# Recognition of a ribonuclease P protein by a helical minibinder

The surface that this binder covers on the ribonuclease P protein component from Pseudomonadota combines a partly hydrophobic helix with neighbouring strands and a loop, and it is rich in lysine and arginine.

Target sequence: MPSAFPPAARLHRPSEYVSALKGRRVTRGAMFVVTQPREAPSGPARLGLVVPKRQAPLAVTRNAIKRVVREAFRLRRAELPPGDLVFRLVARPEPSSLTALKRRARAEADALLRRIAP

Starting minibinder, 89 residues: MSLEELIVKELYENKDIFKETFGFDVNDEKDFKLLMKAISQLEENGDISEANHAYIMKEKQMDEDQWKLFKGLLESILKDAEKELKEQQ

Binder helices 1 and 4 supply most of the starting contacts. They meet nonpolar target residues such as Val18, Leu21 and Pro52, and basic ones such as Lys22, Arg28 and Arg88. All structures here are predicted, and the verdicts on binding are computed from them rather than measured. Each step compares a variant with the parent sequence, meaning the best design so far, and every mutation is in the binder.

## 1. p.Ile17Arg

The binder bearing p.Ile17Arg is predicted to stick to the target far worse than the parent sequence. Ile17, in helix 1, rests against target Leu21. The arginine variant cannot be placed reliably, so its contacts are unknown, but a positive charge plausibly suits neither this nonpolar spot nor its basic surroundings. Ile17 stays.

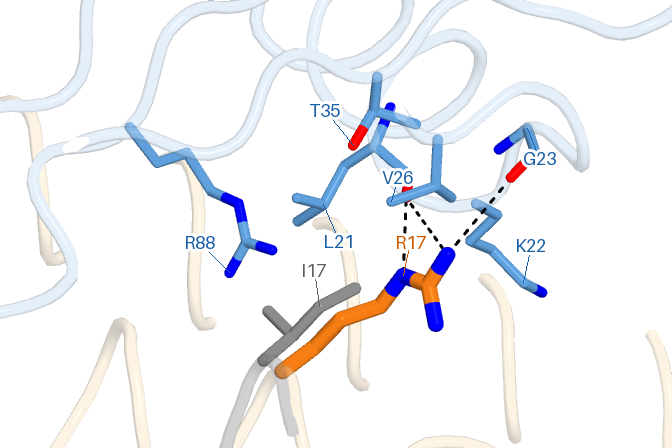
The p.Ile17Arg site, with the old side chain in gray, the new in orange, and target residues including Leu21, Lys22 and Arg88 in blue. Each close-up shows one of several predicted models, with close polar atoms joined by dashes; the text follows the consensus of the predictions, so the two can differ.

## 2. p.Gly72Ala

The p.Gly72Ala variant is expected to gain affinity. Gly72, in helix 4, only grazes target Val18, whereas alanine settles against target Pro14. The added methyl group probably fills a small gap, and it may also steady the helix. This variant becomes the parent sequence.

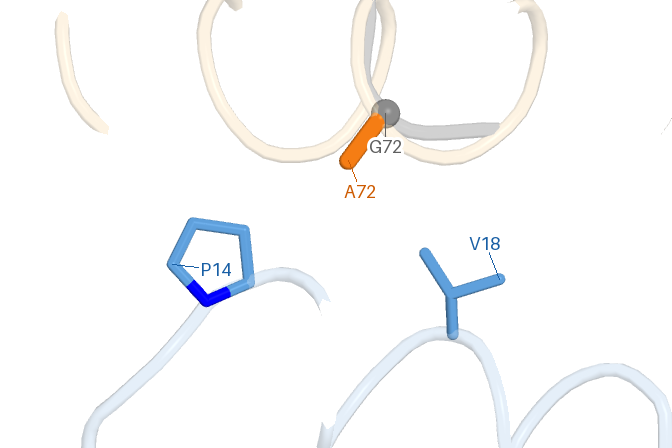
p.Gly72Ala beside target Pro14 and Val18.

## 3. p.Asp16Glu

The prediction marks p.Asp16Glu as probably a neutral change. Either acid at this helix 1 position forms a salt bridge with target Arg28, so the extra reach seems to add nothing here. The parent sequence is kept.

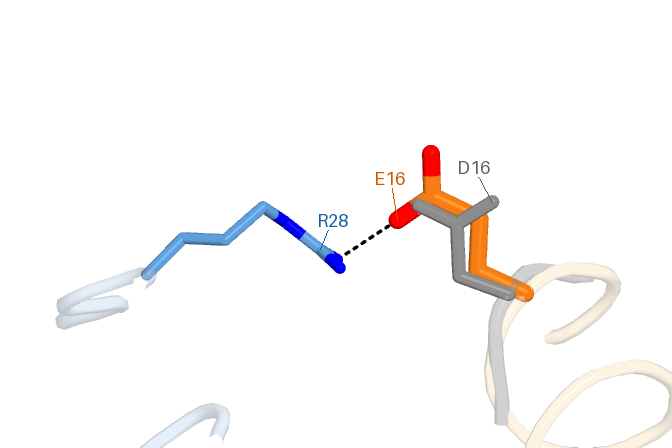
p.Asp16Glu with target Arg28.

## 4. p.Ala72Trp/p.Ile77Ser

After p.Ala72Trp/p.Ile77Ser, the modelled binder holds the target more loosely than the parent sequence does. Tryptophan extends the contact from target Pro14 to target Ser15 and Val18, while binder position 77, also in helix 4, still only brushes target Lys22. Binder Asp63 leaves target Lys53. The large ring may shift the fit, though the serine could contribute. Neither is kept.

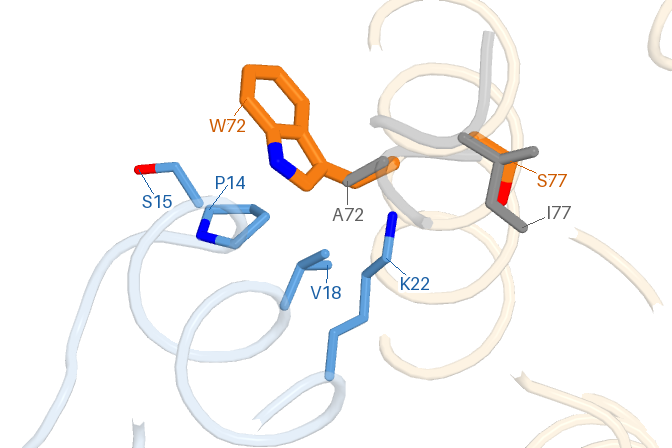
p.Ala72Trp/p.Ile77Ser with target Pro14, Ser15, Val18 and Lys22.

## 5. p.Phe22Glu/p.Ser76Trp

The binder bearing p.Phe22Glu/p.Ser76Trp is predicted to stick far worse, and is set aside. In helix 4, Trp76 trades serine's hydrogen bond to target Lys22 for packing against that lysine and target Val18. Binder position 22, in helix 1, stays marginal to target Arg54. Binder Glu20, Asp63 and Leu73 lose contacts with target Gln55, Lys53 and Lys22, respectively, suggesting a wider disturbance that either mutation could cause.

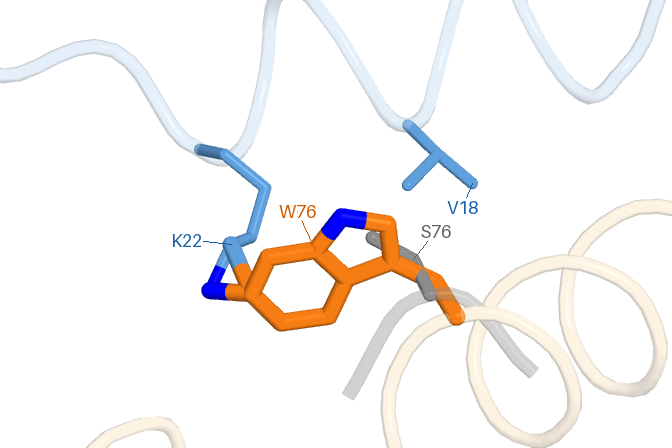
p.Ser76Trp beside target Val18 and Lys22.

## 6. p.Ile17Tyr/p.Gly23Tyr

The p.Ile17Tyr/p.Gly23Tyr variant is expected to lose much affinity. Binder Tyr17 still meets target Leu21 and adds target Arg88. In a binder loop, where glycine scarcely reaches target Arg54, Tyr23 lies against target Arg54 and Gln55 and hydrogen-bonds to the latter. Binder Asp63 loses target Lys53. The richer contacts do not explain the loss, and the pair is dropped.

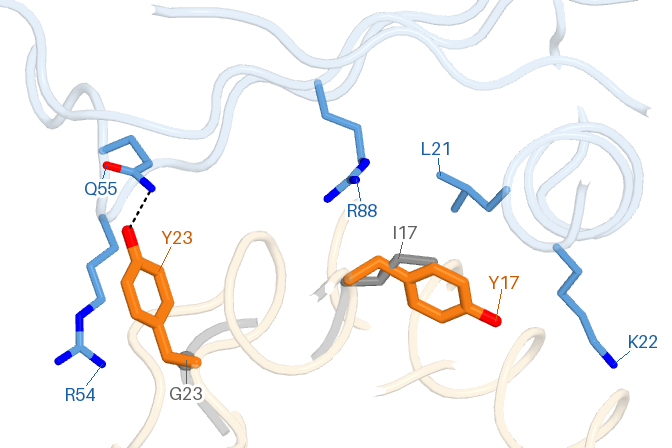
p.Ile17Tyr/p.Gly23Tyr among target Leu21, Arg54, Gln55 and Arg88.

## 7. p.Thr21Asn/p.Trp67Tyr

The computed verdict on p.Thr21Asn/p.Trp67Tyr is that it probably makes a far worse binder. Asn21, in helix 1, hydrogen-bonds to target Arg88 as threonine does, and position 67, in helix 4, has no lasting target contact in either form. The contacts leave the result unexplained, and the parent sequence stands.

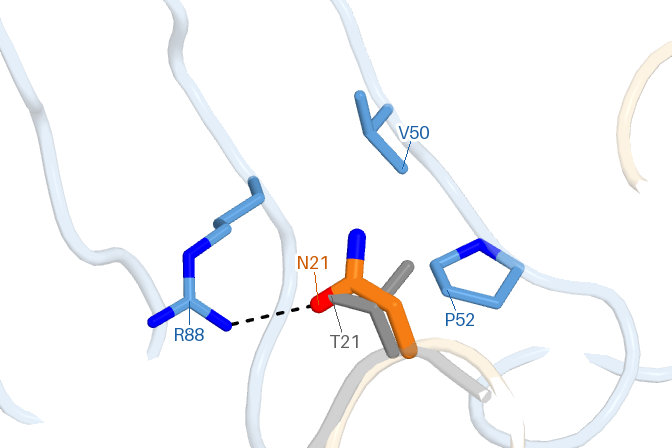
p.Thr21Asn with target Val50, Pro52 and Arg88.

## 8. p.Glu20Lys/p.Lys60Gly

After p.Glu20Lys/p.Lys60Gly, the binder is predicted to hold on more loosely. In helix 1, Lys20 retains the backbone hydrogen bond to target Gln55 and the contact with target Val90, but forfeits the salt bridges to target Arg28 and Arg88. Binder Asp16 picks up target Arg88, while binder Asp63 loses target Lys53. Charge reversal is a likely cause, although Gly60, which like the lysine only skims target Arg54, may loosen helix 3. Neither is retained.

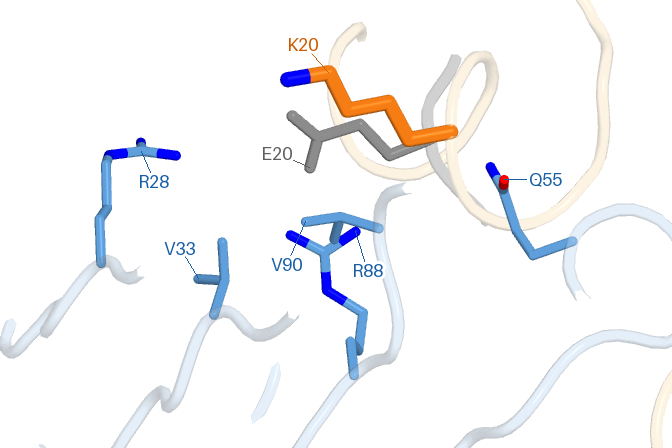
p.Glu20Lys among target Arg28, Gln55, Arg88 and Val90.

## 9. p.Glu20Tyr/p.Gly23Thr

The binder bearing p.Glu20Tyr/p.Gly23Thr is modelled as sticking far worse, and is discarded. Tyr20 keeps the backbone hydrogen bond to target Gln55 but loses the salt bridges and the contact with target Val90. Binder Thr23 now leans on target Arg54. Removing the acid may be costly, as in step 8, and so may replacing the flexible loop glycine, as in step 6.

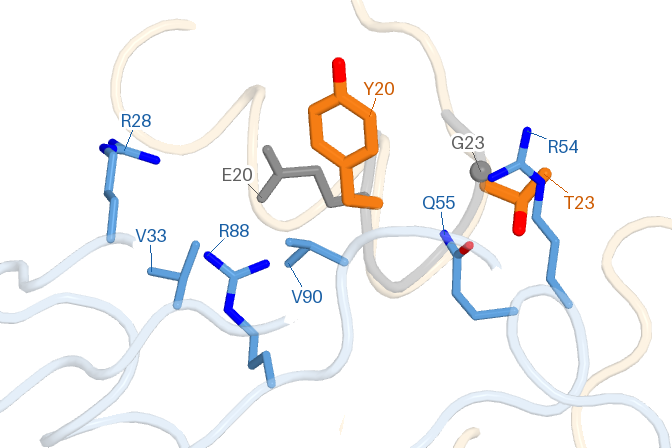
p.Glu20Tyr/p.Gly23Thr with target Arg28, Arg54, Gln55, Arg88 and Val90.

## 10. p.Asn14Trp/p.Ile77Tyr

The p.Asn14Trp/p.Ile77Tyr variant is expected to keep roughly the affinity of the parent sequence. In helix 1, Trp14 covers target Lys22 and Arg24, where asparagine hardly meets the lysine. Binder Tyr77 has no stable partner on the target, and binder Leu73 loses target Lys22. Gains and losses may cancel, and the pair is not adopted.

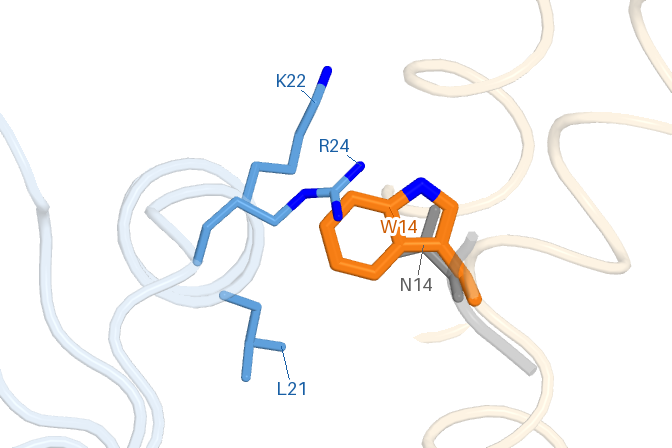
p.Asn14Trp near target Leu21, Lys22 and Arg24.

## 11. p.Asn14Gln

By prediction, p.Asn14Gln is probably neutral. The longer amide reaches target Lys22 more fully, with no evident benefit. Together with step 10, this suggests a tolerant position where added contact counts for little. Asn14 stays.

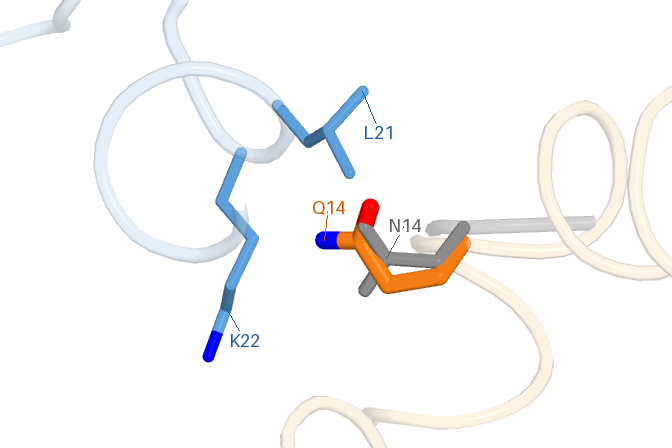
p.Asn14Gln near target Leu21 and Lys22.

## 12. p.Ala38Leu/p.Leu69Ile

After p.Ala38Leu/p.Leu69Ile, the binder is predicted to hold the target more tightly. In helix 4, Leu69 contacts target Tyr17, Leu21 and Val50, whereas Ile69 meets target Pro14 and Tyr17. Binder Lys68 also reaches that proline, and binder Asp63 leaves target Lys53. Position 38, in helix 2, makes no regular target contact before or after, so its leucine might act through the binder's fold. Neither mutation can be credited alone, and both enter the parent sequence.

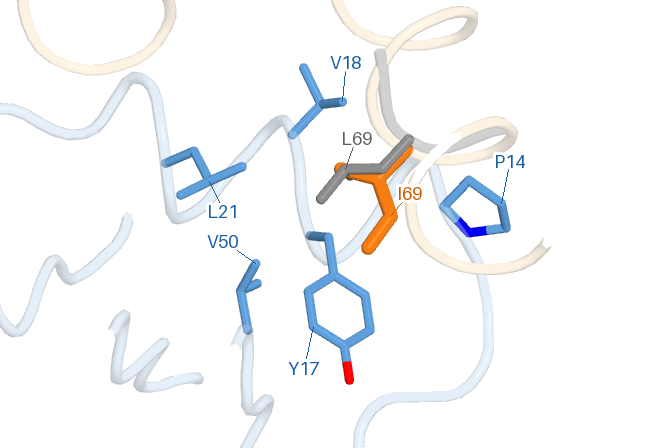
p.Leu69Ile among target Pro14, Tyr17, Val18, Leu21 and Val50.

## 13. p.Asp16Glu/p.Glu43Lys

The binder bearing p.Asp16Glu/p.Glu43Lys is predicted to stick better than the parent sequence. Asp16 by now only grazes target Arg28 and Arg88, while Glu16 forms a salt bridge with target Arg25. Binder Thr21 gains packing against target Arg88, and binder Gln66 a hydrogen bond to the backbone of target Lys53. Binder Glu20 and Ile69 release target Arg28 and Pro14, respectively.

Position 43, in helix 2, has no consistent target contact either way. Since p.Asp16Glu alone is neutral in step 3, the gain may reflect Lys43, the altered background, or both. Both mutations are carried forward.

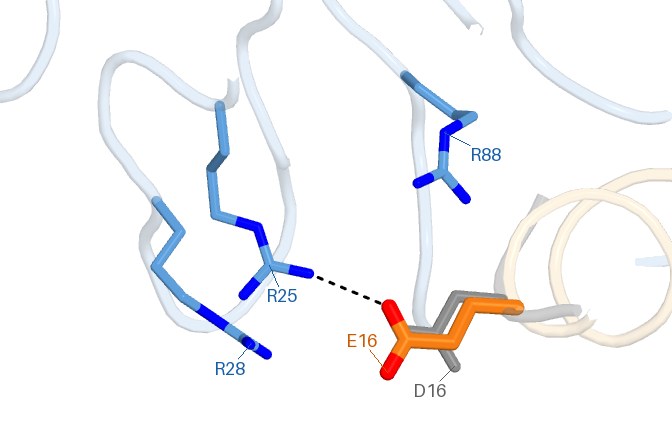
p.Asp16Glu with target Arg25, Arg28 and Arg88.

## 14. p.Glu16Trp/p.Ala72Val

The p.Glu16Trp/p.Ala72Val variant is expected to lose affinity. Trp16 gives up the salt bridge to target Arg25 and merely brushes target Arg88. Binder Val72 spreads from target Pro14 onto Ser15 and Val18, as tryptophan does in step 4. The surrounding contact changes of step 13 reverse, and binder Ile17 gains target Lys22. Lost charge pairing and crowding are both plausible causes, and neither mutation is kept.

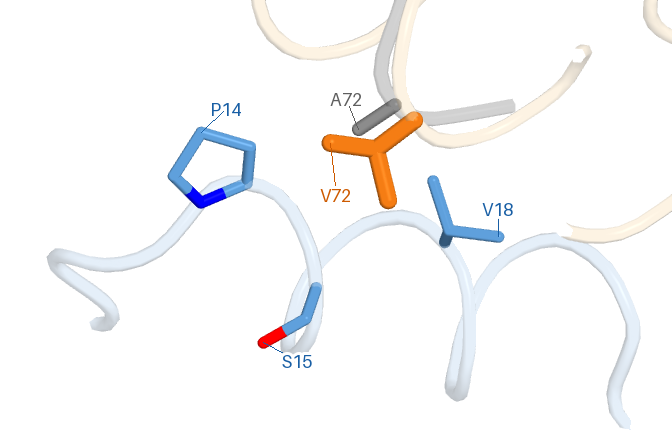
p.Ala72Val beside target Pro14, Ser15 and Val18.

## 15. p.Glu10Asp/p.Met62Ala

The computation rates p.Glu10Asp/p.Met62Ala as probably a worse binder. Glu10, in helix 1, forms a salt bridge with target Lys22 that aspartate seems too short to maintain. In a binder loop, Ala62 loses methionine's faint contact with target Lys53. Binder Glu16 and Glu20 gain salt bridges to target Arg28, but binder Thr21 loses its packing against target Arg88. The effects are not separated, and the parent sequence stands.

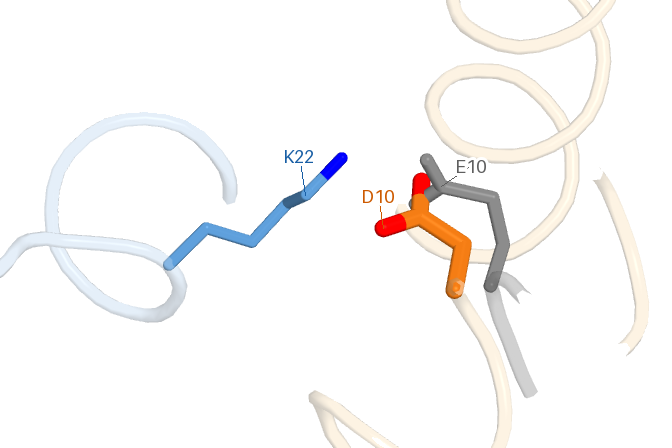
p.Glu10Asp with target Lys22.

## 16. p.Leu73Val

After p.Leu73Val, the modelled binder holds on far more loosely. Leu73, in helix 4, nestles against target Val18 and Lys22, whereas valine only skims target Val18 and Leu21. Binder Gln66 loses its hydrogen bond to target Lys53, although binder Glu20 and Ile69 regain target Arg28 and Pro14. This single mutation suggests that nonpolar character is insufficient without leucine's reach, and valine also favors helices less. Leu73 stays.

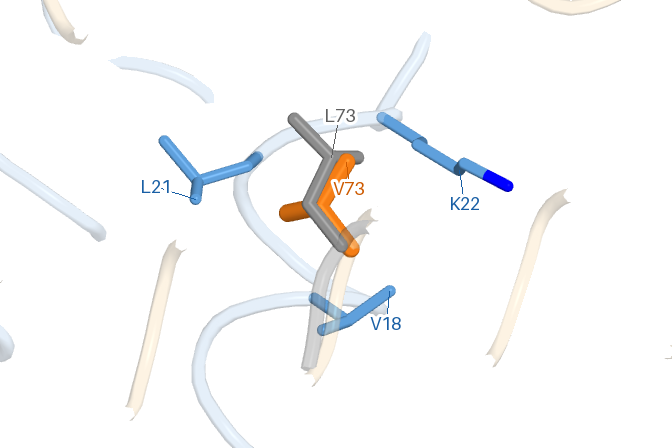
p.Leu73Val beside target Val18, Leu21 and Lys22.

## 17. p.Met62Glu/p.Ser76Tyr

The binder bearing p.Met62Glu/p.Ser76Tyr is predicted to stick far worse, and is dropped. Position 62 remains marginal to target Lys53, while Tyr76 replaces serine's hydrogen bond with packing against target Val18 and Lys22. Binder Asp80 loses its salt bridge to that lysine, and binder Gln61 and Gln66 lose target Arg54 and Lys53, respectively. As in step 5, a ring here appears disruptive, though neither step isolates it.

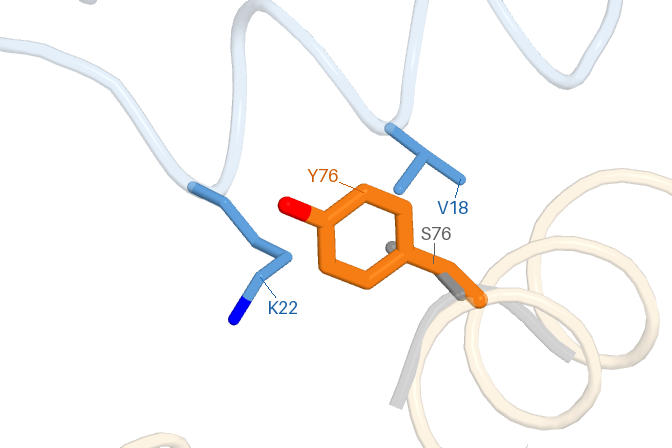
p.Ser76Tyr beside target Val18 and Lys22.

## 18. p.His53Lys/p.Met57Leu

The p.His53Lys/p.Met57Leu variant is expected to keep about the same affinity. Both positions lie in binder helix 3 and lack persistent target contacts before and after, which fits a neutral result. The parent sequence is unchanged.

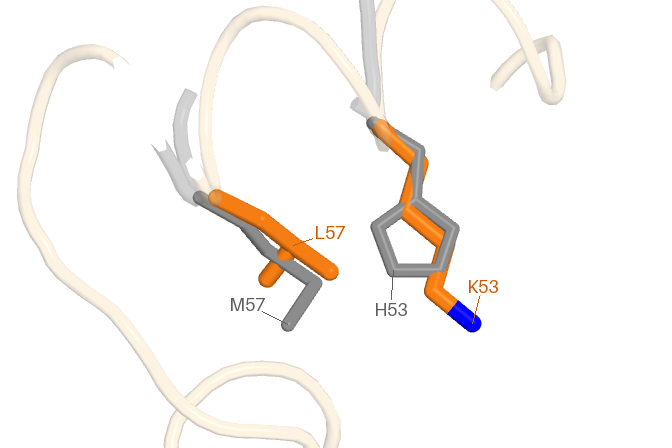
p.His53Lys/p.Met57Leu, with no target residue near enough to be drawn.

## 19. p.Thr21Asn/p.Gln61Ile

The prediction for p.Thr21Asn/p.Gln61Ile is probably a far worse binder. Asn21 keeps the hydrogen bond and packing with target Arg88 but loses target Pro52. In a binder loop, Ile61 adds target Lys53 to the existing contact with target Arg54. Binder Ile17 and Ile69 gain packing, while binder Glu20 and Leu73 lose target Gln55 and Lys22, respectively. Asn21 also accompanies the large loss in step 7, hinting that threonine's shape matters, though it is never changed alone. Neither mutation is kept.

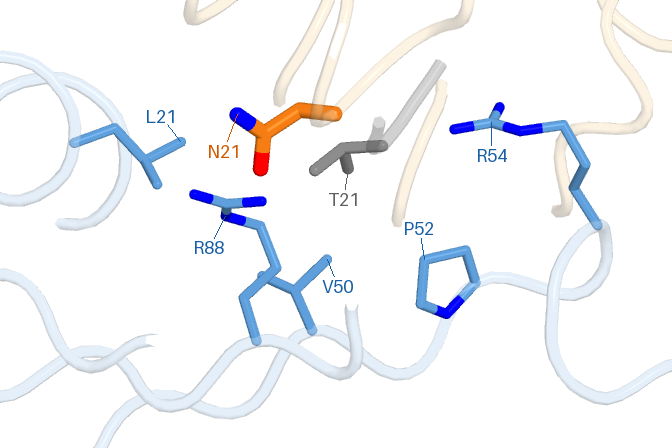
p.Thr21Asn among target Leu21, Val50, Pro52, Arg54 and Arg88.

## The resulting design

The best design is the variant from step 13: MSLEELIVKELYENKEIFKETFGFDVNDEKDFKLLMKLISQLKENGDISEANHAYIMKEKQMDEDQWKIFKALLESILKDAEKELKEQQ

It carries p.Asp16Glu/p.Ala38Leu/p.Glu43Lys/p.Leu69Ile/p.Gly72Ala and is predicted to bind far better than the starting design, through a confidently modelled interface.

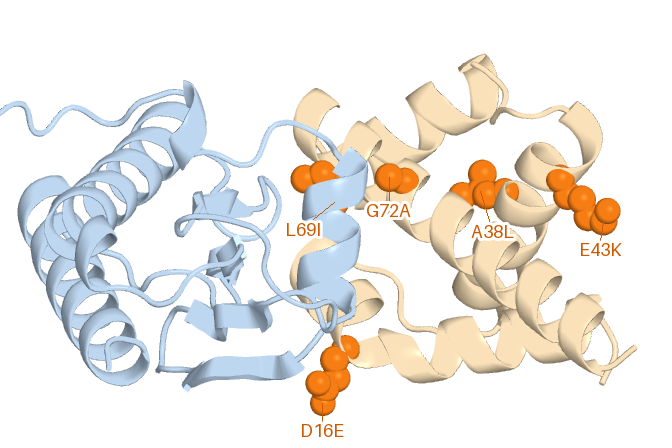
The whole final complex, with the target in pale blue, the binder in pale orange, and side chains that differ from the start as orange spheres.

## What this target asks of a binder

The predictions favor closely sized aliphatic side chains against the target's helix: binder Ile17 on target Leu21, Ile69 on target Tyr17, Ala72 on target Pro14, and Leu73 on target Val18 and Lys22. Single mutations support isoleucine over arginine at binder position 17, alanine over glycine at 72, and leucine over valine at 73.

Around this patch, they favor acids and small polar groups facing the target's basic residues. Binder Glu10, Ser76 and Asp80 engage target Lys22, binder Glu16 pairs with target Arg25, and binder Glu20 and Thr21 hold target Arg88. Binder Gln66 hydrogen-bonds to the backbone of target Val51 and Lys53. These preferences rest mainly on modelled contacts and paired mutations, so they are less certain.

The predictions argue against positive charge at binder positions 17 and 20, shorter side chains at 10 and 73, more bulk than alanine at 72, aromatic rings at 76, asparagine at 21, and replacement of Gly23. Extra contact alone is a poor guide, since the favored designs match side-chain size to the available space and preserve the polar pairings around it.